# Antibody variants against a Sphingomonadales lumazine-binding protein

The target was a lumazine-binding protein from Sphingomonadales.

Target sequence: MSEDAIRGVVAAYYHAMVAGDETALRQVFDPEARFQGWRDGSEVRRDLDAFVSMLQTPYDGQLREEWRIDLLDRTGPVAIVRVVDWFRGRYYTDYLTLTERNGAWTIVNKGFYAHDADAKGIDDLGSGA

Starting antibody Fv, numbered sequentially along each chain: VH: QVQLVQSGAEVKKPGSSVKVSCKASGYTFTFYFISWVRQAPGQGLEWMGRIFPFFNVTNYAQKFQGRVTITADKSTSTAYMELSSLRSEDTAVYYCARQDDSGIYDDGLDYWGQGTTVTVSS VL: QSVLTQPPSASGTPGQRVTISCSGSSSKFASFRINWYQQLPGTAPKLLIYDNNKRPRGVPDRFSGSKSGTSASLAISGLQSEDEADYYCAAFDGSIIEVVFGGGIKLTVL

Backbone model:
């Protein structure tokens, strides 16, 4: 039950992100969520407003849906989920922290790493070392 | 217990539309796709499209684009498939199925409705 | 239009091991994760194998899946009369966002 809810929220996150659906994203993220990661050798930092804003930039590349939950670990009302996903021409490894409040799970943090643009699939990804 | 229960059999005339319902229970409706699959008599399975009810995002197979509309009502945990401009070759059993894309079944259709027979004849 | 091809039929006798095949002619097949569905006469399909070789809860271990190169296989050991059914391979094609099915194979238990 709790794991199904966590997986559902993570799925909603991925599909909302691909669709650029601001309303859906604000429902799955804590309003104070932080987004911090690496892309092309530089650290990227965003709050939820900036993340949603970035998603409103038009994308004209090829349609593609590919993602997988690699790890889900829950202790009480706290969970960590690792996701590998394709989004807008790149594969990402995401580290999501979720908490449960008032019977609902939300994402409170996203750490991420943008893999090289020439990566060929989920099974082809390195650790970035 | 996950369960998908579909509306009853329909007999339709060519040129009309049919709307089939699929009521879900035993899981959180908004967290999974509902896919629609049809099967003509003596034929194989044919995927028609799907909806993600959380924000009503749909995807349609190219063959059905323009004739199929898939919707969902979150308040009743019910998905709908409407097929318009019916022809005799649309005579088939129509199934709804839950599509799991959270990484457990790798986009498998893990629970199916009982099927709805649609007969298109004059 | 199917990227997945199955022979139309197969047969076996109770107690035998039978193998049912599914093949693809495109480079996409190598990246597909193959699911298998069993459809007993007059019933809805049932997910039998997912992610090439994994079994959902409740599916007996005499059903097994494998995938290599341009083909995938469903093996049924200890064949039983109730295994008489249609079997479909399927995959999600993320490049077009469609579920694709093979044509199905009718297994007869003699």
């Amino acid at each position: 039950m709790s794991e199904d809810a966590i997986r559902g929220v993570v799925a909603a996150y991925y599909h909302a992100m691909v669709a650029g659906d601001e309303t859906a994203l604000r429902q799955v993220f804590d309003p104070e969520a932080r987004f911090q990661g690496w892309r092309d050798g530089s650290e990227v930092r965003r709050d939820l407003d900036a993340f949603v804003s970035m998603l409103q930039t038009p994308y004209d590349g090829q349609l593609r849906e590919e993602w997988r939950i690699d790890l889900l670990d829950r202790t009480g009302p706290v969970a960590i989920v690792r996701v590998v996903d394709w989004f807008r021409g790149r594969y990402y490894t995401d580290y999501l922290t979720l908490t449960e409040r008032n019977g609902a799970w939300t994402i409170v943090n996203k750490g991420f790493y943008a893999h090289d643009a020439d990566a060929k699939g989920i099974d082809d990804l390195g650790s970035g070392a | 217990q996950v369960q998908l229960v579909q509306s009853g059999a329909e007999v339709k005339k060519p040129g009309s539309s049919v709307k089939v319902s699929c009521k879900a229970s035993g899981y959180t409706f908004t967290f999974y796709f509902i896919s629609w699959v049809r099967q003509a008599p003596g034929q194989g399975l044919e995927w028609m499209g799907r909806i993600f009810p959380f924000f009503n995002v749909t995807n349609y197979a190219q063959k059905f684009q323009g004739r199929v509309t898939i919707t969902a009502d979150k308040s009743t945990s019910t998905a709908y498939m409407e097929l318009s401009s019916l022809r005799s070759e649309d005579t088939a059993v129509y199934y709804c199925a839950r599509q799991d894309d959270s990484g457990i079944y790798d986009d498998g259709l893990d629970y199916w409705g009982q099927g709805t027979t649609v007969t298109v004849s004059s | 239009q199917s990227v997945l091809t199955q022979p139309p039929s197969a047969s076996g006798t109770p107690g035998q091991r039978v193998t049912i095949s599914c093949s693809g002619s495109s480079s996409k097949f190598a990246s597909f994760r193959i699911n298998w569905y069993q459809q007993l006469p007059g019933t809805a399909p049932k997910l039998l194998i997912y992610d090439n070789n994994k079994r959902p809860r409740g599916v007996p271990d005499r059903f097994s899946g494998s995938k290599s190169g341009t083909s995938a296989s469903l093996a049924i050991s200890g064949l039983q009369s109730e295994d008489e059914a249609d079997y479909y391979c399927a995959a999600f094609d993320g490049s077009i966002i469609e579920v694709v099915f093979g044509g199905g194979i009718k297994l007869t238990v003699l």

All structures and binding changes described here were predicted by computation, and none was observed experimentally.

## Light CDR3 and heavy CDR2

The first variant, light G94P, ranked about level with the starting design, which remained the running best. The glycine made a backbone-to-backbone hydrogen bond with target E65. Proline preserved that bond and also touched target R64 and E66, while heavy D107 no longer sat near the like charge of target E65. These changes brought no net predicted benefit.

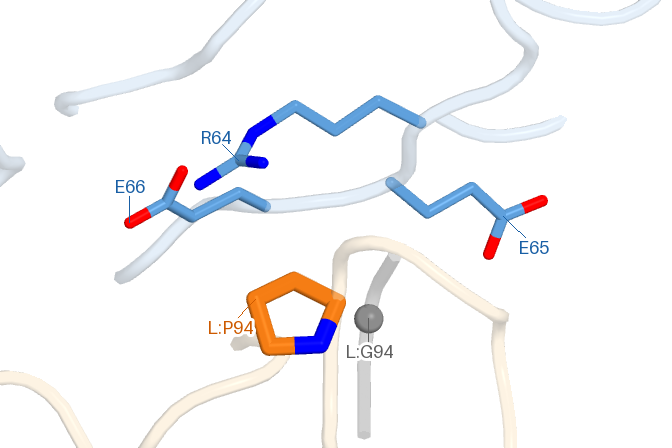
Light G94P beside target R64, E65 and E66, with the old side chain gray, the new one orange and target residues blue. The close-ups each come from a single predicted structure, whose polar contacts are dashed; the text goes by what most predictions agree on, which may be fewer bonds.

Light G94Y together with light I97Y came out far behind in the prediction. Before the change, light G94 bonded to target E65 and light I97 rested against target L63 and E65. Neither tyrosine could be placed reliably. Two bulky rings may have crowded the loop, but their separate effects were unknown.

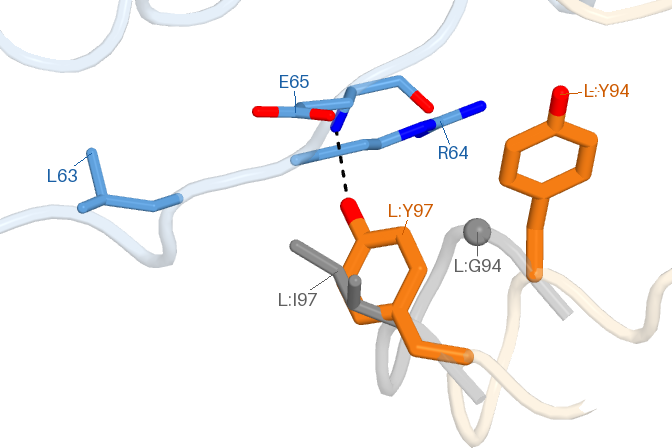
Light G94Y and I97Y near target L63, R64 and E65.

Heavy F54W was expected to enhance affinity and became the running best. In CDR2, the phenylalanine had lain against the helical target residues A12, A24, Q27 and V28. Tryptophan contacted target V9 and A12 and hydrogen-bonded to Q27, although heavy S102 lost its contact with target R7. The indole offers a broad nonpolar face plus an NH donor, which probably suited this hydrophobic patch with a polar edge.

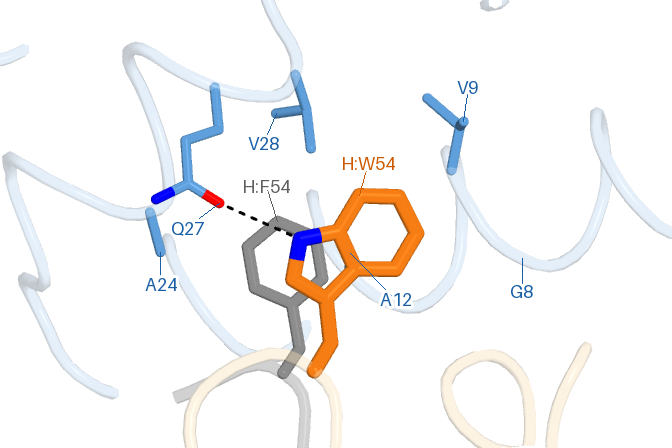
Heavy F54W among target V9, A12, A24, Q27 and V28.

On that background, light I97L ranked worse and was dropped. Isoleucine reached both target L63 and E65, whereas leucine kept only E65. The two side chains are isomers, so the position of the branch seemed to matter for reaching the target's leucine.

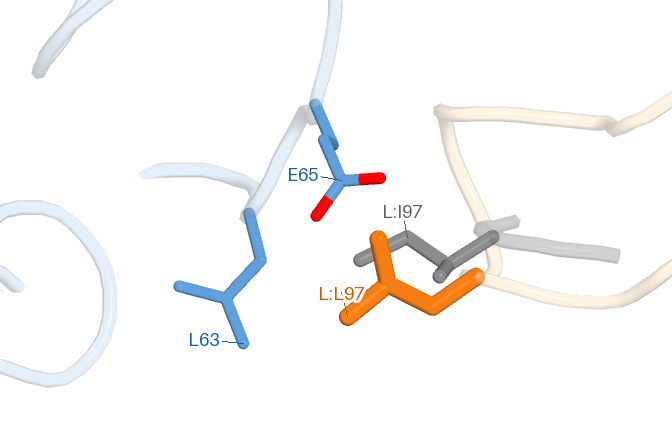
Light I97L next to target L63 and E65.

## Heavy CDR3 and the loops around it

Heavy D101G was expected to reduce affinity. The CDR3 aspartate hydrogen-bonded to target H15 and leaned on W67, while glycine only grazed target A11, H15 and W67. Removing a negative charge near target E65 apparently did not compensate for those losses, and glycine may also have loosened the loop.

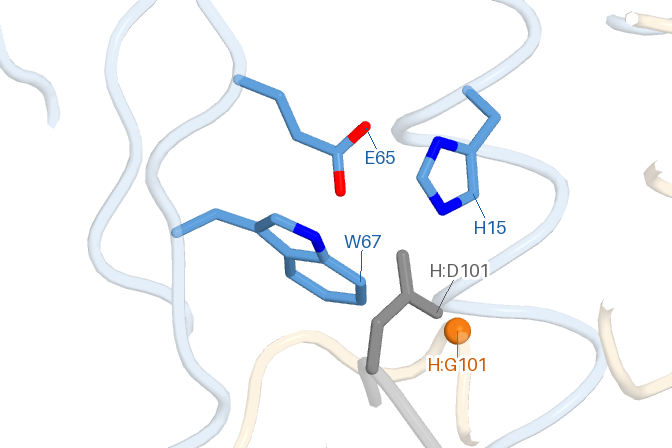
Heavy D101G with target H15, E65 and W67.

The prediction put heavy G103Y behind the running best. Glycine had no lasting contact with the target, and tyrosine added one with target R7, so the contacts did not explain the result. One possibility was that the loop needed glycine's small size or backbone freedom.

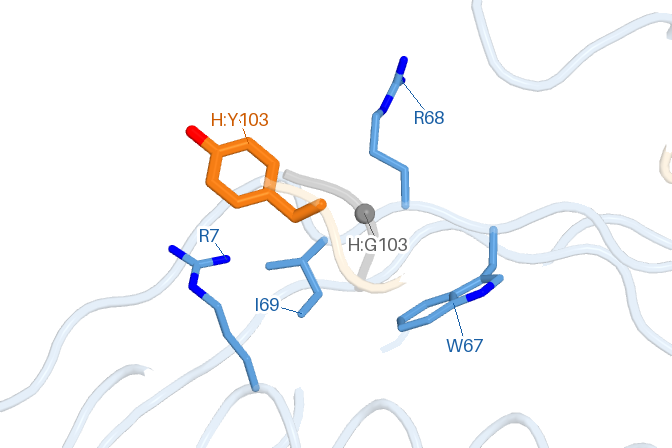
Heavy G103Y near target R7, W67, R68 and I69.

A variant combining heavy F55M and D101V ranked worse. Methionine met the same target residues as phenylalanine: A12, H15, A16 and A24. Valine touched target A11 but gave up the aspartate's bond to H15 and contact with W67. Nearby, heavy F52 gained contact with target H15, while heavy W54 lost target V9 and its bond to Q27. Losing the aspartate was a plausible cost, given heavy D101G, though neither mutation was tested alone.

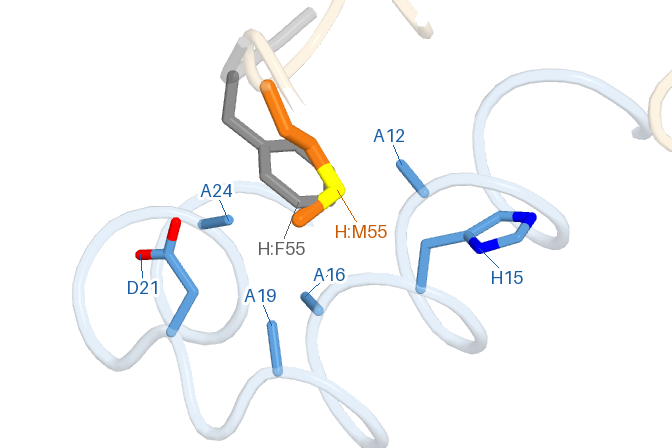
Heavy F55M facing target A12, H15, A16 and A24.

Back in light CDR3, G94R left the ranking essentially unchanged and was not kept. Arginine retained the backbone bond to target E65, added another hydrogen bond to that residue's backbone, and lay along target E65 and E66. Heavy Y105 also reached target I122, and light R33 was no longer close to the like-charged target R68. As with proline, a richer set of contacts did not translate into a predicted gain.

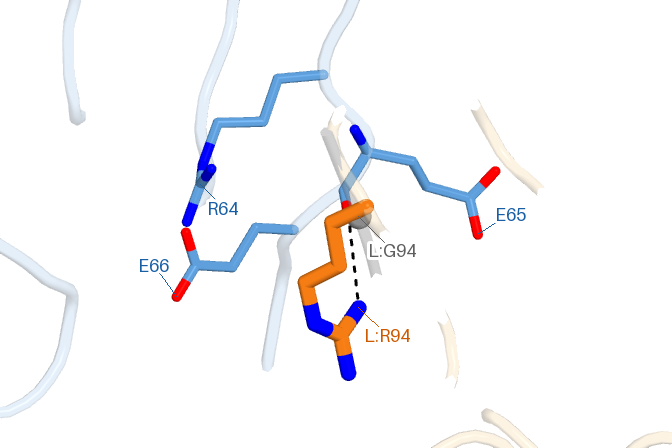
Light G94R alongside target R64, E65 and E66.

Heavy G103F ranked far worse than the running best. Like tyrosine, phenylalanine touched target R7 where glycine had made no stable contact, and this time heavy W54 lost its hydrogen bond to target Q27. The two variants suggested that an aromatic ring here disturbed the fit, possibly beyond CDR3 itself.

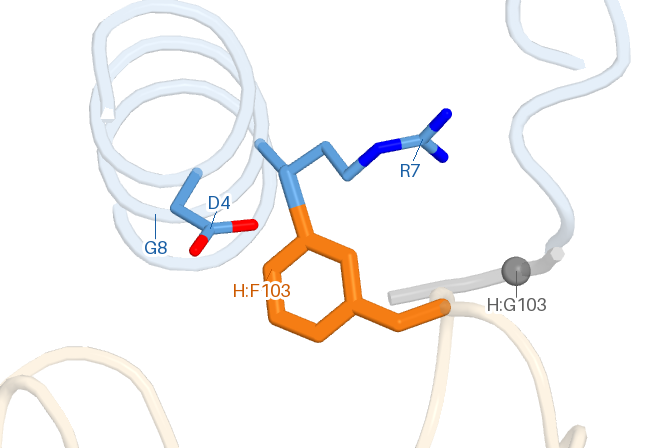
Heavy G103F near target D4, R7 and G8, with the old binder superimposed on the new pose.

## Light CDR1 and CDR3

Light F32Y with light I97F came out ahead in the prediction, and both joined heavy F54W in the running best. Neither residue at light position 32, in CDR1, engaged the target consistently. Light F97 kept the isoleucine's contacts with target L63 and E65 and extended to V18 and R64, while heavy F52 gained contact with target H15. The ring's wider nonpolar coverage offered a possible explanation, but the gain could be assigned only to the pair.

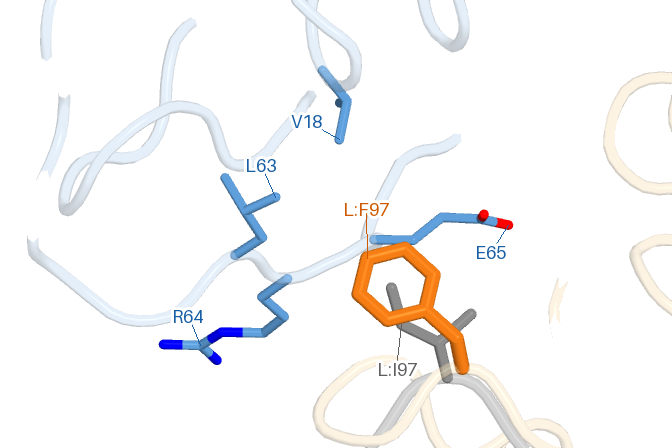
Light I97F against target V18, L63, R64 and E65.

## Heavy CDR2 and light position 94

Heavy F52N plus F55I was expected to reduce affinity sharply. Heavy F52 had covered target A11, A12 and H15, and heavy F55 had covered target A12, H15, A16 and A24. The positions of both replacements were uncertain. Alanines leave a shallow nonpolar helix face that rings can approach closely, and this variant may have lost that fit.

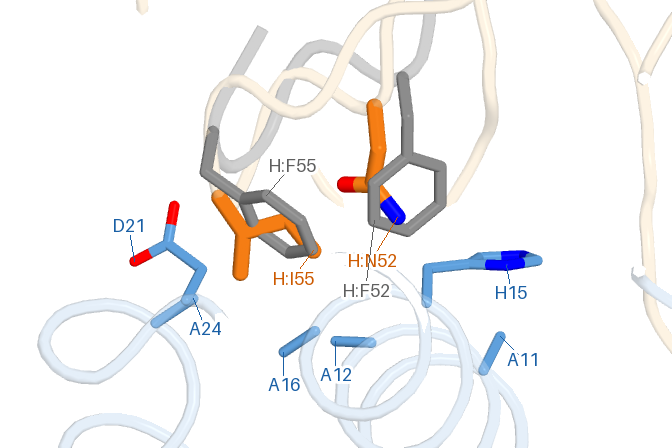
Heavy F52N and F55I by target A11, A12, H15, A16 and A24.

Heavy F55Y fell far behind in the prediction. Tyrosine stayed against target A12, A16 and A24 but lost the phenylalanine's contact with H15. Since the only addition was a hydroxyl, the site seemed to have little room for it, or no good hydrogen-bonding partner.

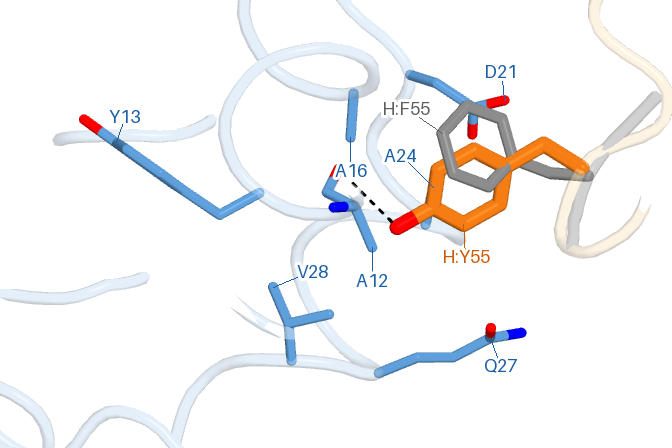
Heavy F55Y amid target A12, A16, D21 and A24.

Light G94P, now made on the updated running best, ranked worse. Proline again preserved the glycine's backbone bond to target E65 and touched R64, though not E66. The same mutation had been neutral in the starting design, so its effect appeared to depend on the background. A rigid proline might have been harder to accommodate near light F97, but the contacts did not establish this.

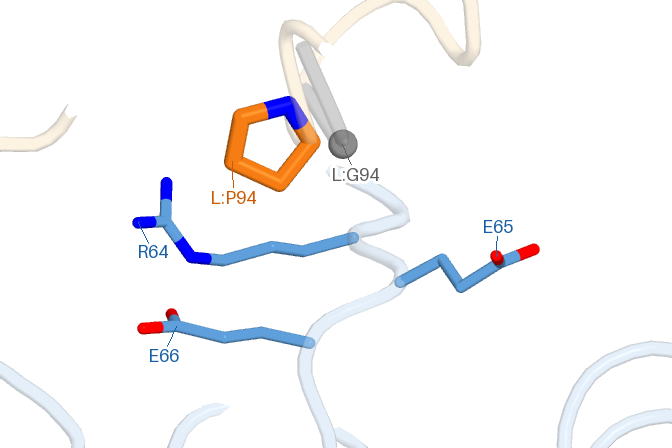
Light G94P with target R64, E65 and E66.

With heavy F52V, the design ranked far worse. The phenylalanine had spanned target A11, A12 and H15, and no dependable placement emerged for valine. Because valine is also nonpolar, hydrophobicity alone seemed insufficient, and the ring's reach and flat shape probably mattered.

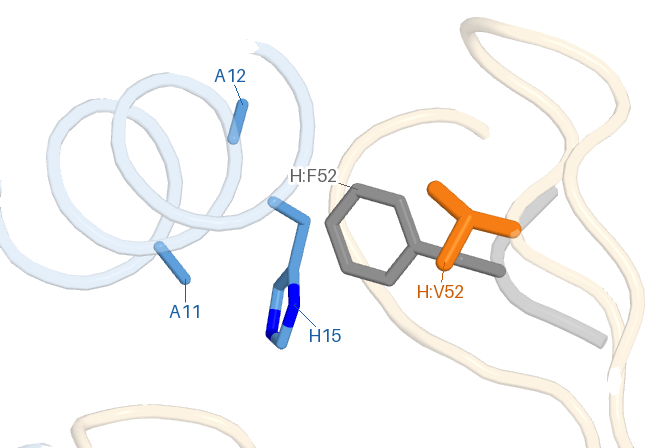
Heavy F52V opposite target A11, A12 and H15.

Heavy F55I alone came out about even, so phenylalanine stayed. Isoleucine gave up target A12 but held H15, A16 and A24, suggesting that a nonpolar side chain could serve here without being aromatic. This also pointed to heavy F52N as the likelier source of the earlier double variant's large drop.

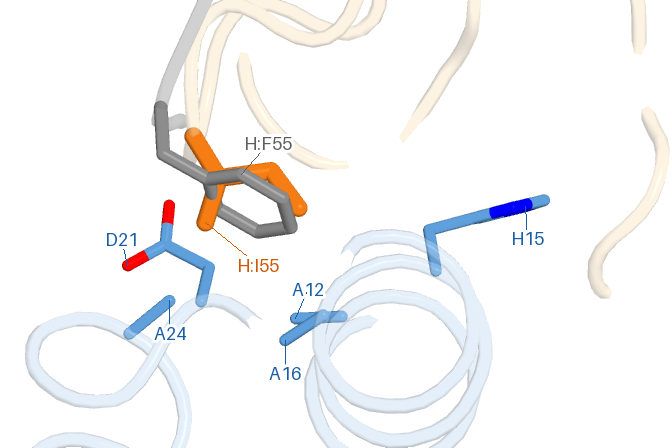
Heavy F55I near target A12, H15, A16 and A24.

Heavy V57Y ranked better and became the running best. Valine had made no persistent contact, whereas tyrosine reached target H15 and A19. Neighboring heavy F55 exchanged its contact with target A12 for one with D21. The longer side chain probably helped by extending the aromatic cluster that heavy F33, F52 and F55 formed around target H15.

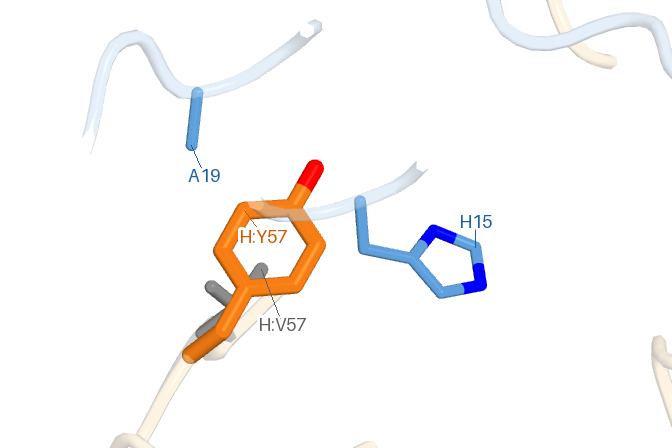
Heavy V57Y beside target H15 and A19.

## The whole interface

The best design overall carried heavy F54W and V57Y with light F32Y and I97F. It ranked far better than the start, and its interface was predicted with confidence.

Final sequence: VH: QVQLVQSGAEVKKPGSSVKVSCKASGYTFTFYFISWVRQAPGQGLEWMGRIFPWFNYTNYAQKFQGRVTITADKSTSTAYMELSSLRSEDTAVYYCARQDDSGIYDDGLDYWGQGTTVTVSS VL: QSVLTQPPSASGTPGQRVTISCSGSSSKFASYRINWYQQLPGTAPKLLIYDNNKRPRGVPDRFSGSKSGTSASLAISGLQSEDEADYYCAAFDGSIFEVVFGGGIKLTVL

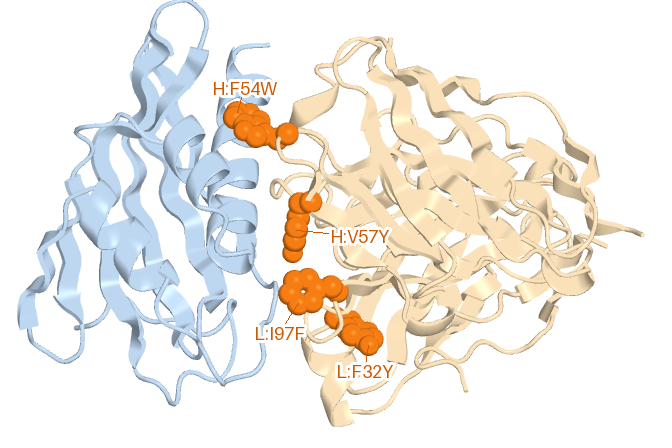
The final complex, with the target pale blue, the binder pale orange and side chains that differ from the start as orange spheres.

The predictions favored aromatic coverage of the target's alanine-rich helical surface and H15. That meant phenylalanine at heavy 52, tryptophan at heavy 54 with its hydrogen bond to target Q27, and tyrosine at heavy 57. Heavy 55 accepted either phenylalanine or isoleucine. At heavy 101, an aspartate bonding to target H15 was preferred despite the nearby negative charge.

Along the target loop bearing L63 and E65, the favored design paired heavy R50 with target E65 in a salt bridge, though that position was never varied. It also kept the backbone bond from light G94 and placed a nonpolar ring at light 97, introduced together with light Y32.

The changes to avoid, by these predictions, were a small side chain at heavy 52, tyrosine at heavy 55, loss of heavy D101, aromatic replacements for heavy G103, leucine at light 97, and paired tyrosines at light 94 and 97. Nothing tried at light 94 outranked glycine, even when it added contacts.